# Mutating a minibinder against a bacterial nucleotidyltransferase domain-containing protein

Target sequence: MNIQEITDKLFPVLHGLKEMQIAYLFGSHATGEARKTSDIDIAIVAPELTLDGYMKLWAKVTKAVGTEKIDLVTMGDKPASFRYEVVKEGNVIYCKDDALLNDFEMKTWQEYMDFKHIRAIYRRNFYEGLRHGI

Starting binder sequence: SLLAEVARAFEEAMRDDSPENQRRVRRALKRFFASDAPDDDYNLRIVSGLIDKYLEALEERRQ

Co-folded model of the target and the binder:
């Protein structure tokens, strides 16, 4: 099943959920490396979605695509590095509003750069400590 | 260069905040980050500044 087929099958489910802001297809299906046994990896931005709402969404998604080999993850509770990889490598299969998508992706790049900057500071301080005889 | 492509896309979006120009910015950033260009700290500083200015401009238009 290709990206367009997955997108078409999921659009009514995603569009029908008021809490849904953005959905990405990521992983092997997004990179074109998927096999018949590969999970369909879906990441969502739905900050007001409840646990009950998530479970109902899971059931609707599995029914729509015809498999339970689905990895459905929420973006909001993931580290900046995970969100960065999804935005970089994934495909947008739904967005409620282009402005929401634009804001989310700009902040994702910004937060990744902040994370990378902090990592570089820690690495520099470690090597400076070695130079000063620690 | 990918940095020049990002800068041009932001310049156009700052001048004309259309959905098409917003998509061009997102595409240019995706290509930039998918390459080795972010390994250069100077490139990241430029892109970070461009993102900050763009977000400030969008926030001002909401008022």
């Amino acid at each position: 099943m290709n990206i367009q087929e997955i997108t078409d099958k999921l659009f009514p489910v995603l569009h029908g959920l008021k809490e849904m802001q953005i959905a990405y297809l990521f992983g092997s299906h997004a990179t074109g490396e998927a096999r018949k046994t590969s999970d369909i990896d879906i990441a969502i931005v739905a900050p007001e979605l409840t646990l009950d709402g998530y479970m109902k969404l899971w059931a609707k998604v599995t029914k729509a695509v015809g498999t339970e080999k689905i990895d459905l993850v929420t973006m909001g509770d993931k580290p900046a590095s995970f969100r960065y990889e999804v935005v970089k490598e994934g495909n947008v299969i739904y967005c409620k509003d282009d402005a929401l998508l634009n804001d989310f992706e700009m902040k994702t790049w910004q937060e990744y750069m902040d994370f990378k900057h902090i990592r570089a500071i820690y690495r520099r301080n470690f090597y400076e400590g070695l130079r000063h005889g620690i | 260069s990918l940095l020049a492509e990002v800068a041009r896309a932001f310049e156009e979006a700052m001048r004309d905040d259309s959905p098409e120009n917003q998509r061009r910015v997102r595409r240019a950033l995706k290509r930039f980050f998918a390459s080795d260009a972010p390994d250069d700290d100077y490139n990241l500083r430029i892109v970070s500044g461009l993102i900050d200015k763009y977000l400030e401009a969008l926030e001002e238009r909401r008022q």

All structures and outcomes described here were predicted computationally, and none was tested in the laboratory.

## F33V and V47N

With F33V and V47N, predicted binding was far weaker than for the starting design. On binder helix 2, F33 had rested against target Y84, K88, W109 and M113, whereas valine reached only W109 and Y112. On helix 3, N47 still met target M113, but offered that greasy side chain a polar amide. Either change could have cost hydrophobic packing.

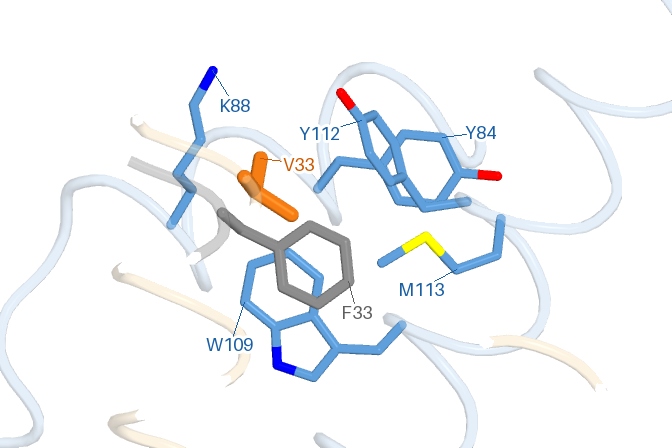
F33V beside target Y84, K88, W109, Y112 and M113, with the old side chain gray, the new one orange and target residues blue. Each close-up shows one of several predicted models, with close polar atoms joined by dashes; only those that persist from model to model count as bonds in the text.

## F33L and R62Q

Pairing F33L with R62Q was predicted to impair binding severely. Leucine retained more of the phenylalanine's neighbours than valine had, although it lost target K88. Near the end of binder helix 3, neutral Q62 gave up a salt bridge to target D103. Leucine may have been a poor substitute for a flat ring, but the two losses could not be separated.

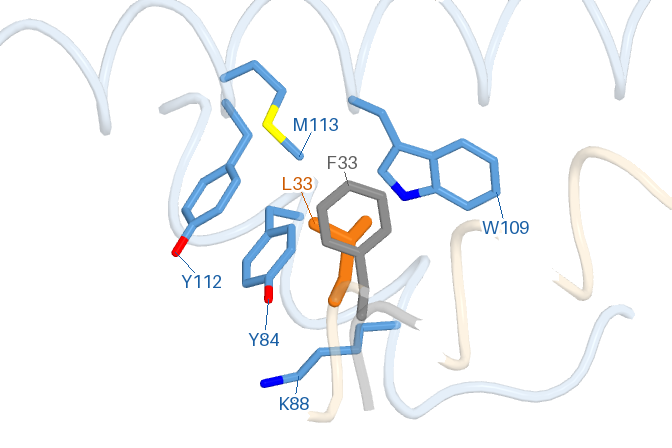
F33L among target Y84, K88, W109, Y112 and M113.

## R26K and D52Q

The modelled interface deteriorated sharply with R26K and D52Q. On binder helix 2, R26 had contacted target L101 and E105 and hydrogen-bonded to N102. Lysine formed a salt bridge to E105 but left L101 and N102, while binder Q52 preserved the hydrogen bond to target Q110. Binder K30 and F33 also lost hydrogen bonds, suggesting that arginine's broad guanidinium group had helped seat the helix.

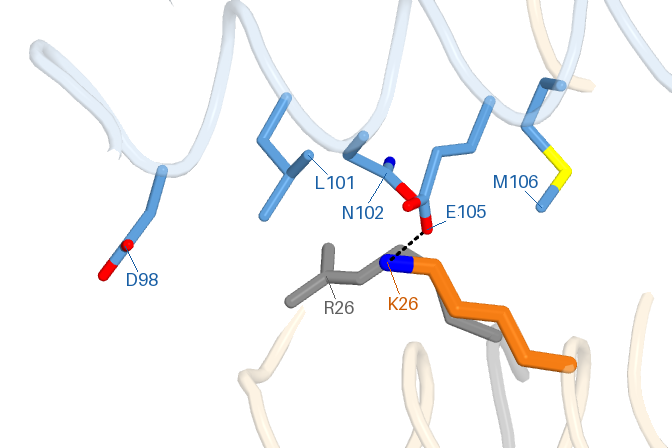
R26K with target D98, L101, N102, E105 and M106.

## L29I and K30S

L29I and K30S, neighbours on helix 2, made predicted binding much weaker. Isoleucine kept leucine's contacts with target M106 and W109. Binder K30 had lain along target K88 and hydrogen-bonded to the G90 backbone, but the short serine only grazed W109. Lost reach was a plausible cause, as was isoleucine's β-branched shape, which suits helices less well.

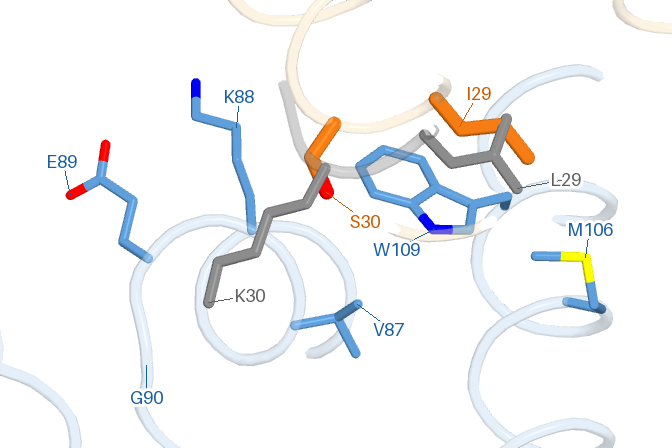
K30S and L29I near target K88, G90, M106 and W109.

## L44E and S48A

L44E and S48A, both on helix 3, were predicted to strengthen binding. Glutamate maintained leucine's packing against target M113 and K116 and added a salt bridge to K116. Alanine still touched M113, replacing a hydroxyl-bearing side chain with a nonpolar one that favors helices. Either could have helped, as could the new contacts of binder R26 with target N102, E105 and M106. This mutant became the current lead, and both mutations were carried forward.

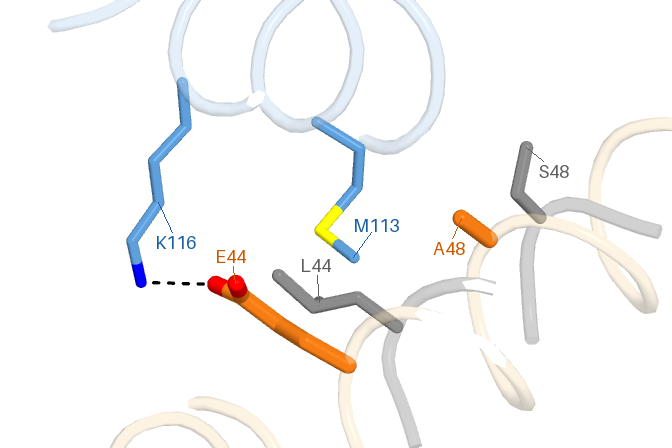
L44E and S48A beside target M113 and K116.

## L29M and D52E

Adding L29M and D52E to the current lead weakened predicted binding. Methionine stayed against target W109 but lost M106. Binder D52 had hydrogen-bonded to target Q110, despite lying near the like-charged target D114, and the longer glutamate merely brushed Q110. Both mutations preserved chemical character, so side-chain length and shape probably mattered.

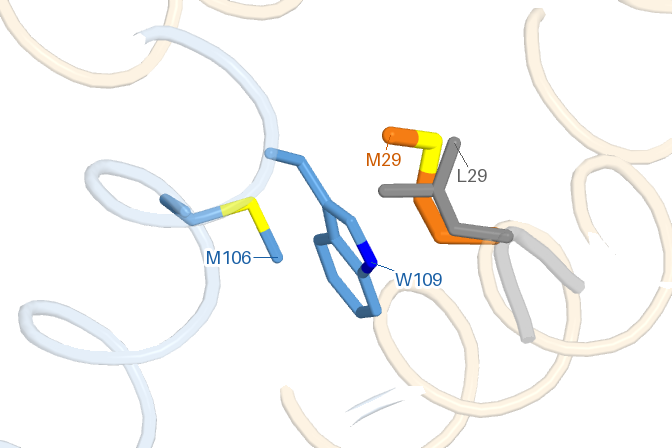
L29M with target M106 and W109.

## F33M and I51K

The F33M and I51K mutant had far weaker predicted binding. In the current lead, F33 covered target Y84, K88, W109 and M113, and I51 on helix 3 met target Q110. The mutant could not be placed reliably on the target, so its contacts offered no explanation. Removing a ring and introducing a charge near a nonpolar surface were both possible causes.

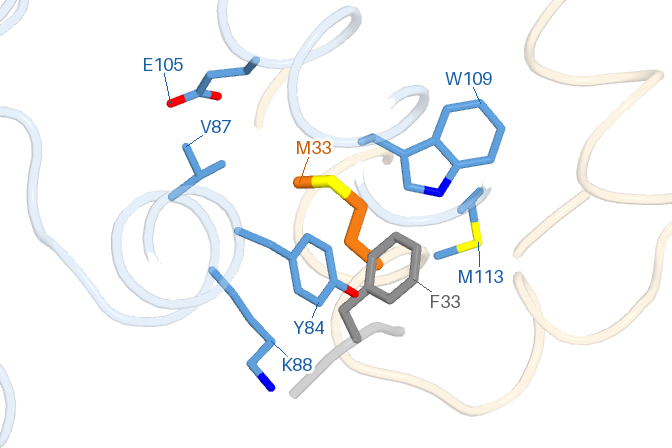
F33M with target Y84, V87, K88, E105, W109 and M113.

## R26I and A48P

Together, R26I and A48P were predicted to impair binding greatly. No trustworthy bound arrangement emerged, leaving only chemical inference. Isoleucine could not have reproduced the salt bridges from binder R26 to target D98 and E105, or its hydrogen bond to N102. Proline, lacking a backbone amide hydrogen, may have distorted helix 3 where A48 had met target M113.

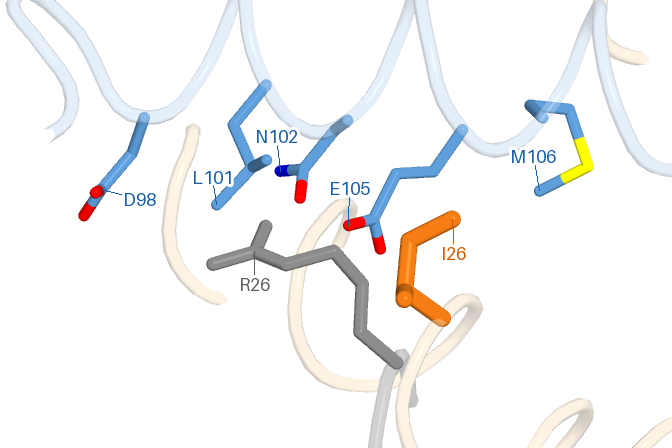
R26I with target D98, L101, N102, E105 and M106.

## Q22L and F33L

With Q22L and F33L, the modelled interface deteriorated markedly. Early in binder helix 2, L22 kept glutamine's contact with target N102 and added A99. L33, however, held only target W109, losing Y84, K88 and M113. F33L had now fared badly with different partner mutations, which cast suspicion on the missing ring.

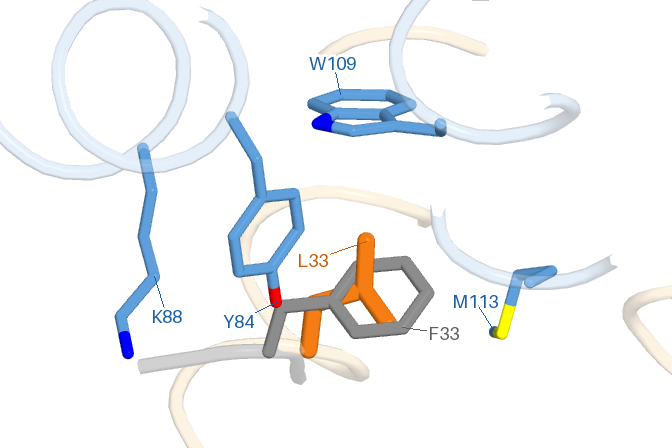
F33L beside target Y84, K88, W109 and M113.

## Y54L and R62H

Predicted binding was much weaker after Y54L and R62H. On binder helix 3, Y54 had hydrogen-bonded to target N102 and leaned on M106; leucine lost the bond and scarcely reached M106. Histidine did not replace the salt bridge from binder R62 to target D103. Binder F10 and I51 gained contacts with M106, apparently without making up the difference.

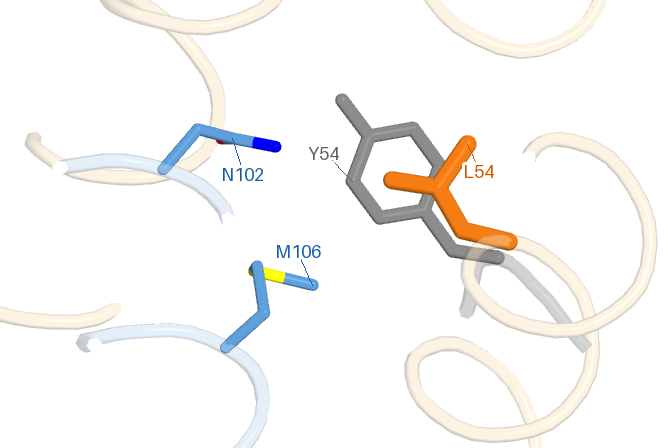
Y54L near target N102 and M106.

## F33H and I51F

F33H combined with I51F was predicted to weaken binding substantially. Histidine kept the packing against target Y84, K88, W109 and M113 and hydrogen-bonded to Y84. Binder position 51 switched from target Q110 to M106, W109 and M113, while binder E44 and A48 lost touch with M113. The bulky F51 may have displaced its neighbours, or the polar histidine may have been costly to bury.

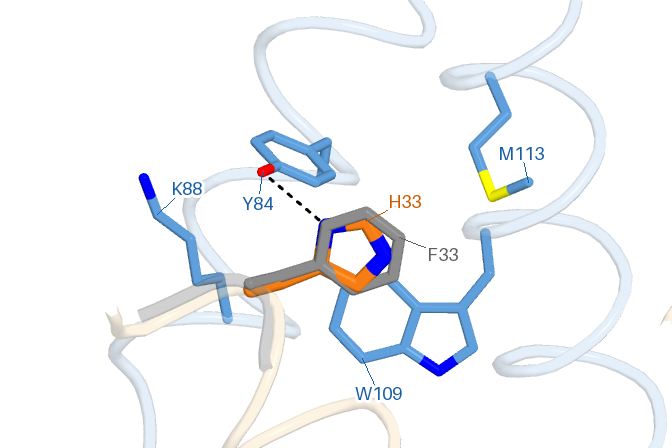
F33H among target Y84, K88, W109 and M113.

## E44L and R45E

E44L and R45E left predicted binding about the same, and neither was kept. The restored leucine packed against target M113 and K116 without the salt bridge. Next door on binder helix 3, R45 had made no stable contact, and glutamate only skimmed target H117. The K116 salt bridge therefore seemed dispensable here, a caution against crediting the earlier gain to L44E alone.

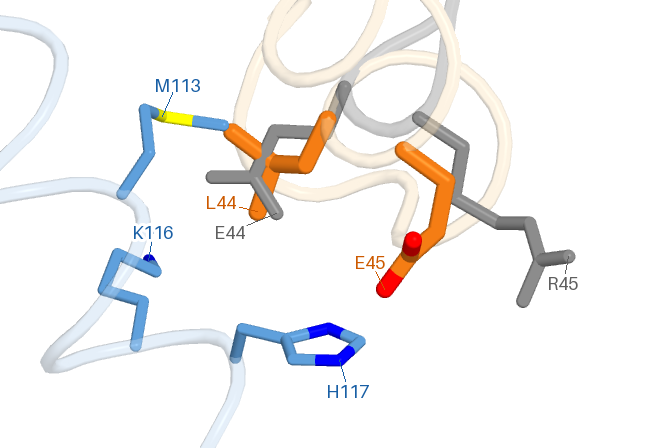
E44L and R45E with target M113, K116 and H117.

## L29I and L55F

The modelled interface deteriorated greatly with L29I and L55F. Binder I29 still met target M106 and W109, and F55 on helix 3 still met target M106, K107 and Q110. Binder R26 lost its salt bridge to target D98, but the contacts explained little of so large a change. Side chains may have touched the same residues while fitting them less well.

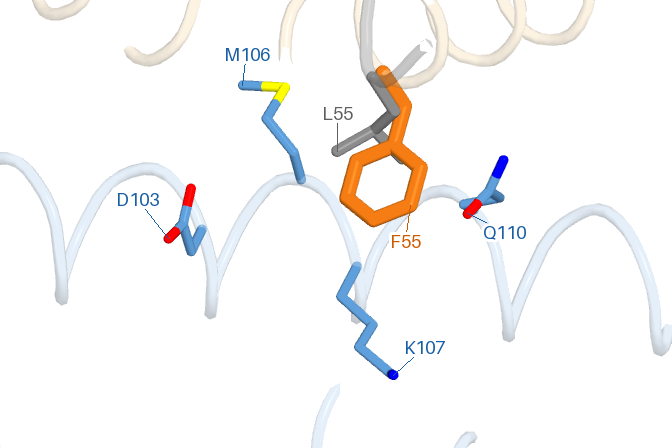
L55F beside target D103, M106, K107 and Q110.

## V25L and Y54W

V25L and Y54W made no appreciable difference to predicted binding, so the current lead stood. Both larger side chains remained on target M106, which binder F10 and I51 now also reached. Binder positions 26 and 54 lost their hydrogen bonds to target N102, perhaps offsetting the extra packing. Set beside the Y54L mutant, this hinted that a large ring mattered more than tyrosine's hydroxyl.

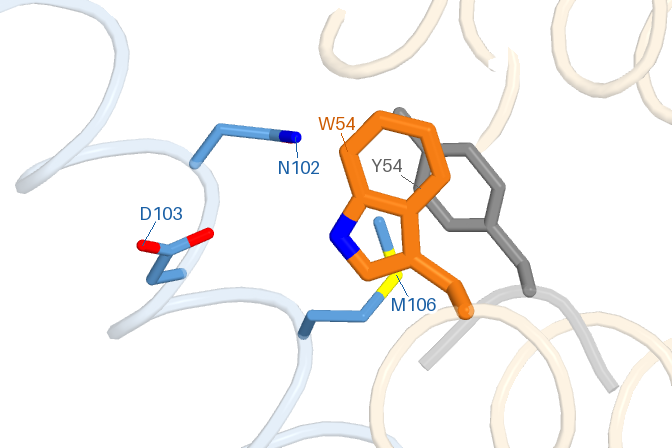
Y54W with target N102, D103 and M106.

## E59K and R62N

Predicted binding was essentially unchanged by E59K and R62N, which were not carried forward. Late in binder helix 3, E59 had only grazed target K107, and R62 had formed a salt bridge to target D103. Neither replacement made a lasting contact. This tolerance suggested that F33L and Y54L, more than the loss of R62, had harmed the earlier mutants containing R62Q and R62H.

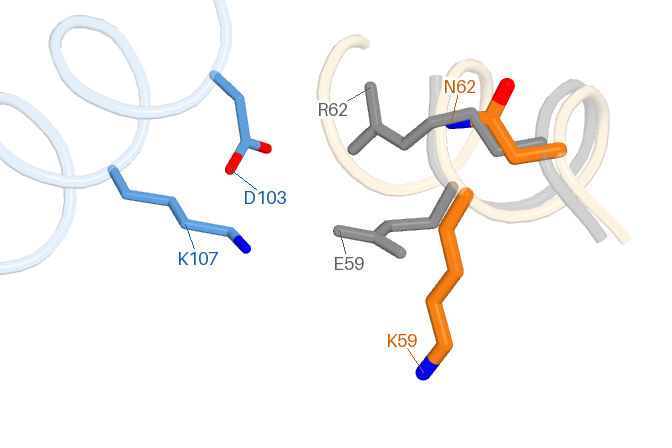
E59K and R62N near target D103 and K107.

## Q22S and L55V

The modelled interface improved with Q22S and L55V. Binder Q22 had packed against target N102, whereas serine only brushed D98 and N102. Valine retained leucine's contacts with target M106, K107 and Q110, and binder R26 lost its salt bridge to target E105. These contacts did not explain the gain, though smaller side chains may have eased crowding. Both mutations joined the current lead.

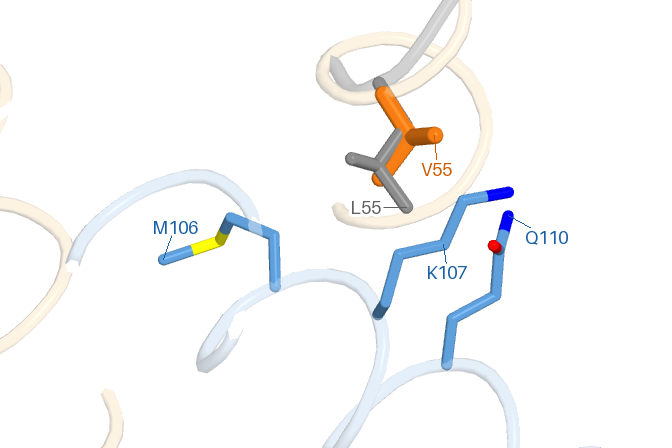
L55V beside target M106, K107 and Q110.

## P19V and L58R

P19V and L58R were predicted to improve binding. At the start of binder helix 2, valine settled against target D98, which proline had hardly reached. On helix 3, L58 had made glancing contact with target N102, D103 and M106; arginine formed a salt bridge to D103, plausibly suiting this acidic edge better. Binder I51 also gained target M106, while binder E59 lost a salt bridge to target K107. Neither mutation was tested alone, and both were kept.

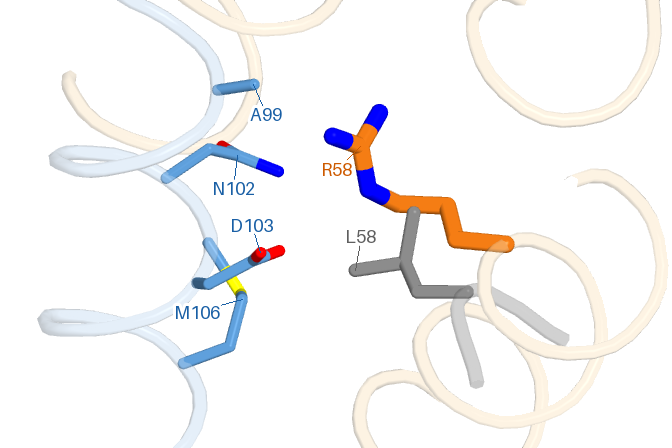
L58R with target A99, N102, D103 and M106.

## The design carrying P19V, Q22S, L44E, S48A, L55V and L58R

The last mutant was the best overall, with a confidently modelled interface and far stronger predicted binding than the starting design.

Final binder sequence: SLLAEVARAFEEAMRDDSVENSRRVRRALKRFFASDAPDDDYNERIVAGLIDKYVEAREERRQ

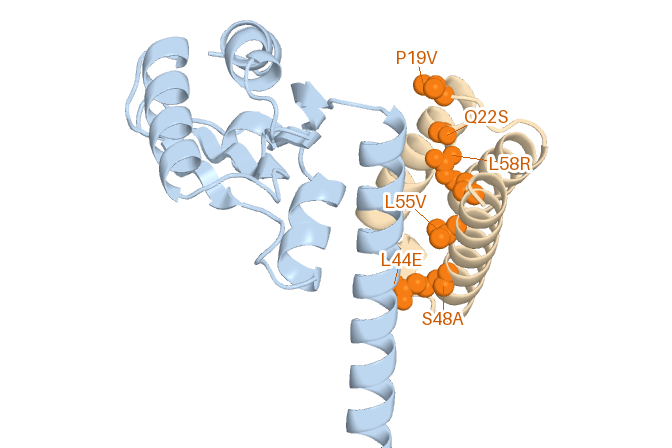
The whole final complex, with the target pale blue, the binder pale orange and side chains that differ from the start as orange spheres.

## What the predictions favored

The predictions favored a closely fitted nonpolar core over target M106, W109 and M113, although paired mutations left each position's preference an inference. The most consistent signal was for phenylalanine at binder position 33: every mutant with valine, leucine, methionine or histidine there fared far worse. The binder's core also called for leucine at 29, a large aromatic ring at 54, aliphatic side chains at 25 and 51, and compact ones at 48 and 55.

Around that core, the favored binder used polar side chains with suitable reach. R26 engaged target D98 and N102, K30 reached the backbone of target G90, and D52 hydrogen-bonded to target Q110. Binder R23 and R58 complemented the acidic target D98 and D103. Not every salt bridge seemed necessary, since those from binder E44 and R62 were each lost with little predicted effect.

The predictions argued against shortening the binder's side chain at 30, replacing arginine at 26, or placing proline within helix 3. They also disfavored mutants with isoleucine or methionine at 29, lysine at 51, or phenylalanine at 51 or 55. On this surface, matching shape appeared to matter more than adding hydrophobic bulk.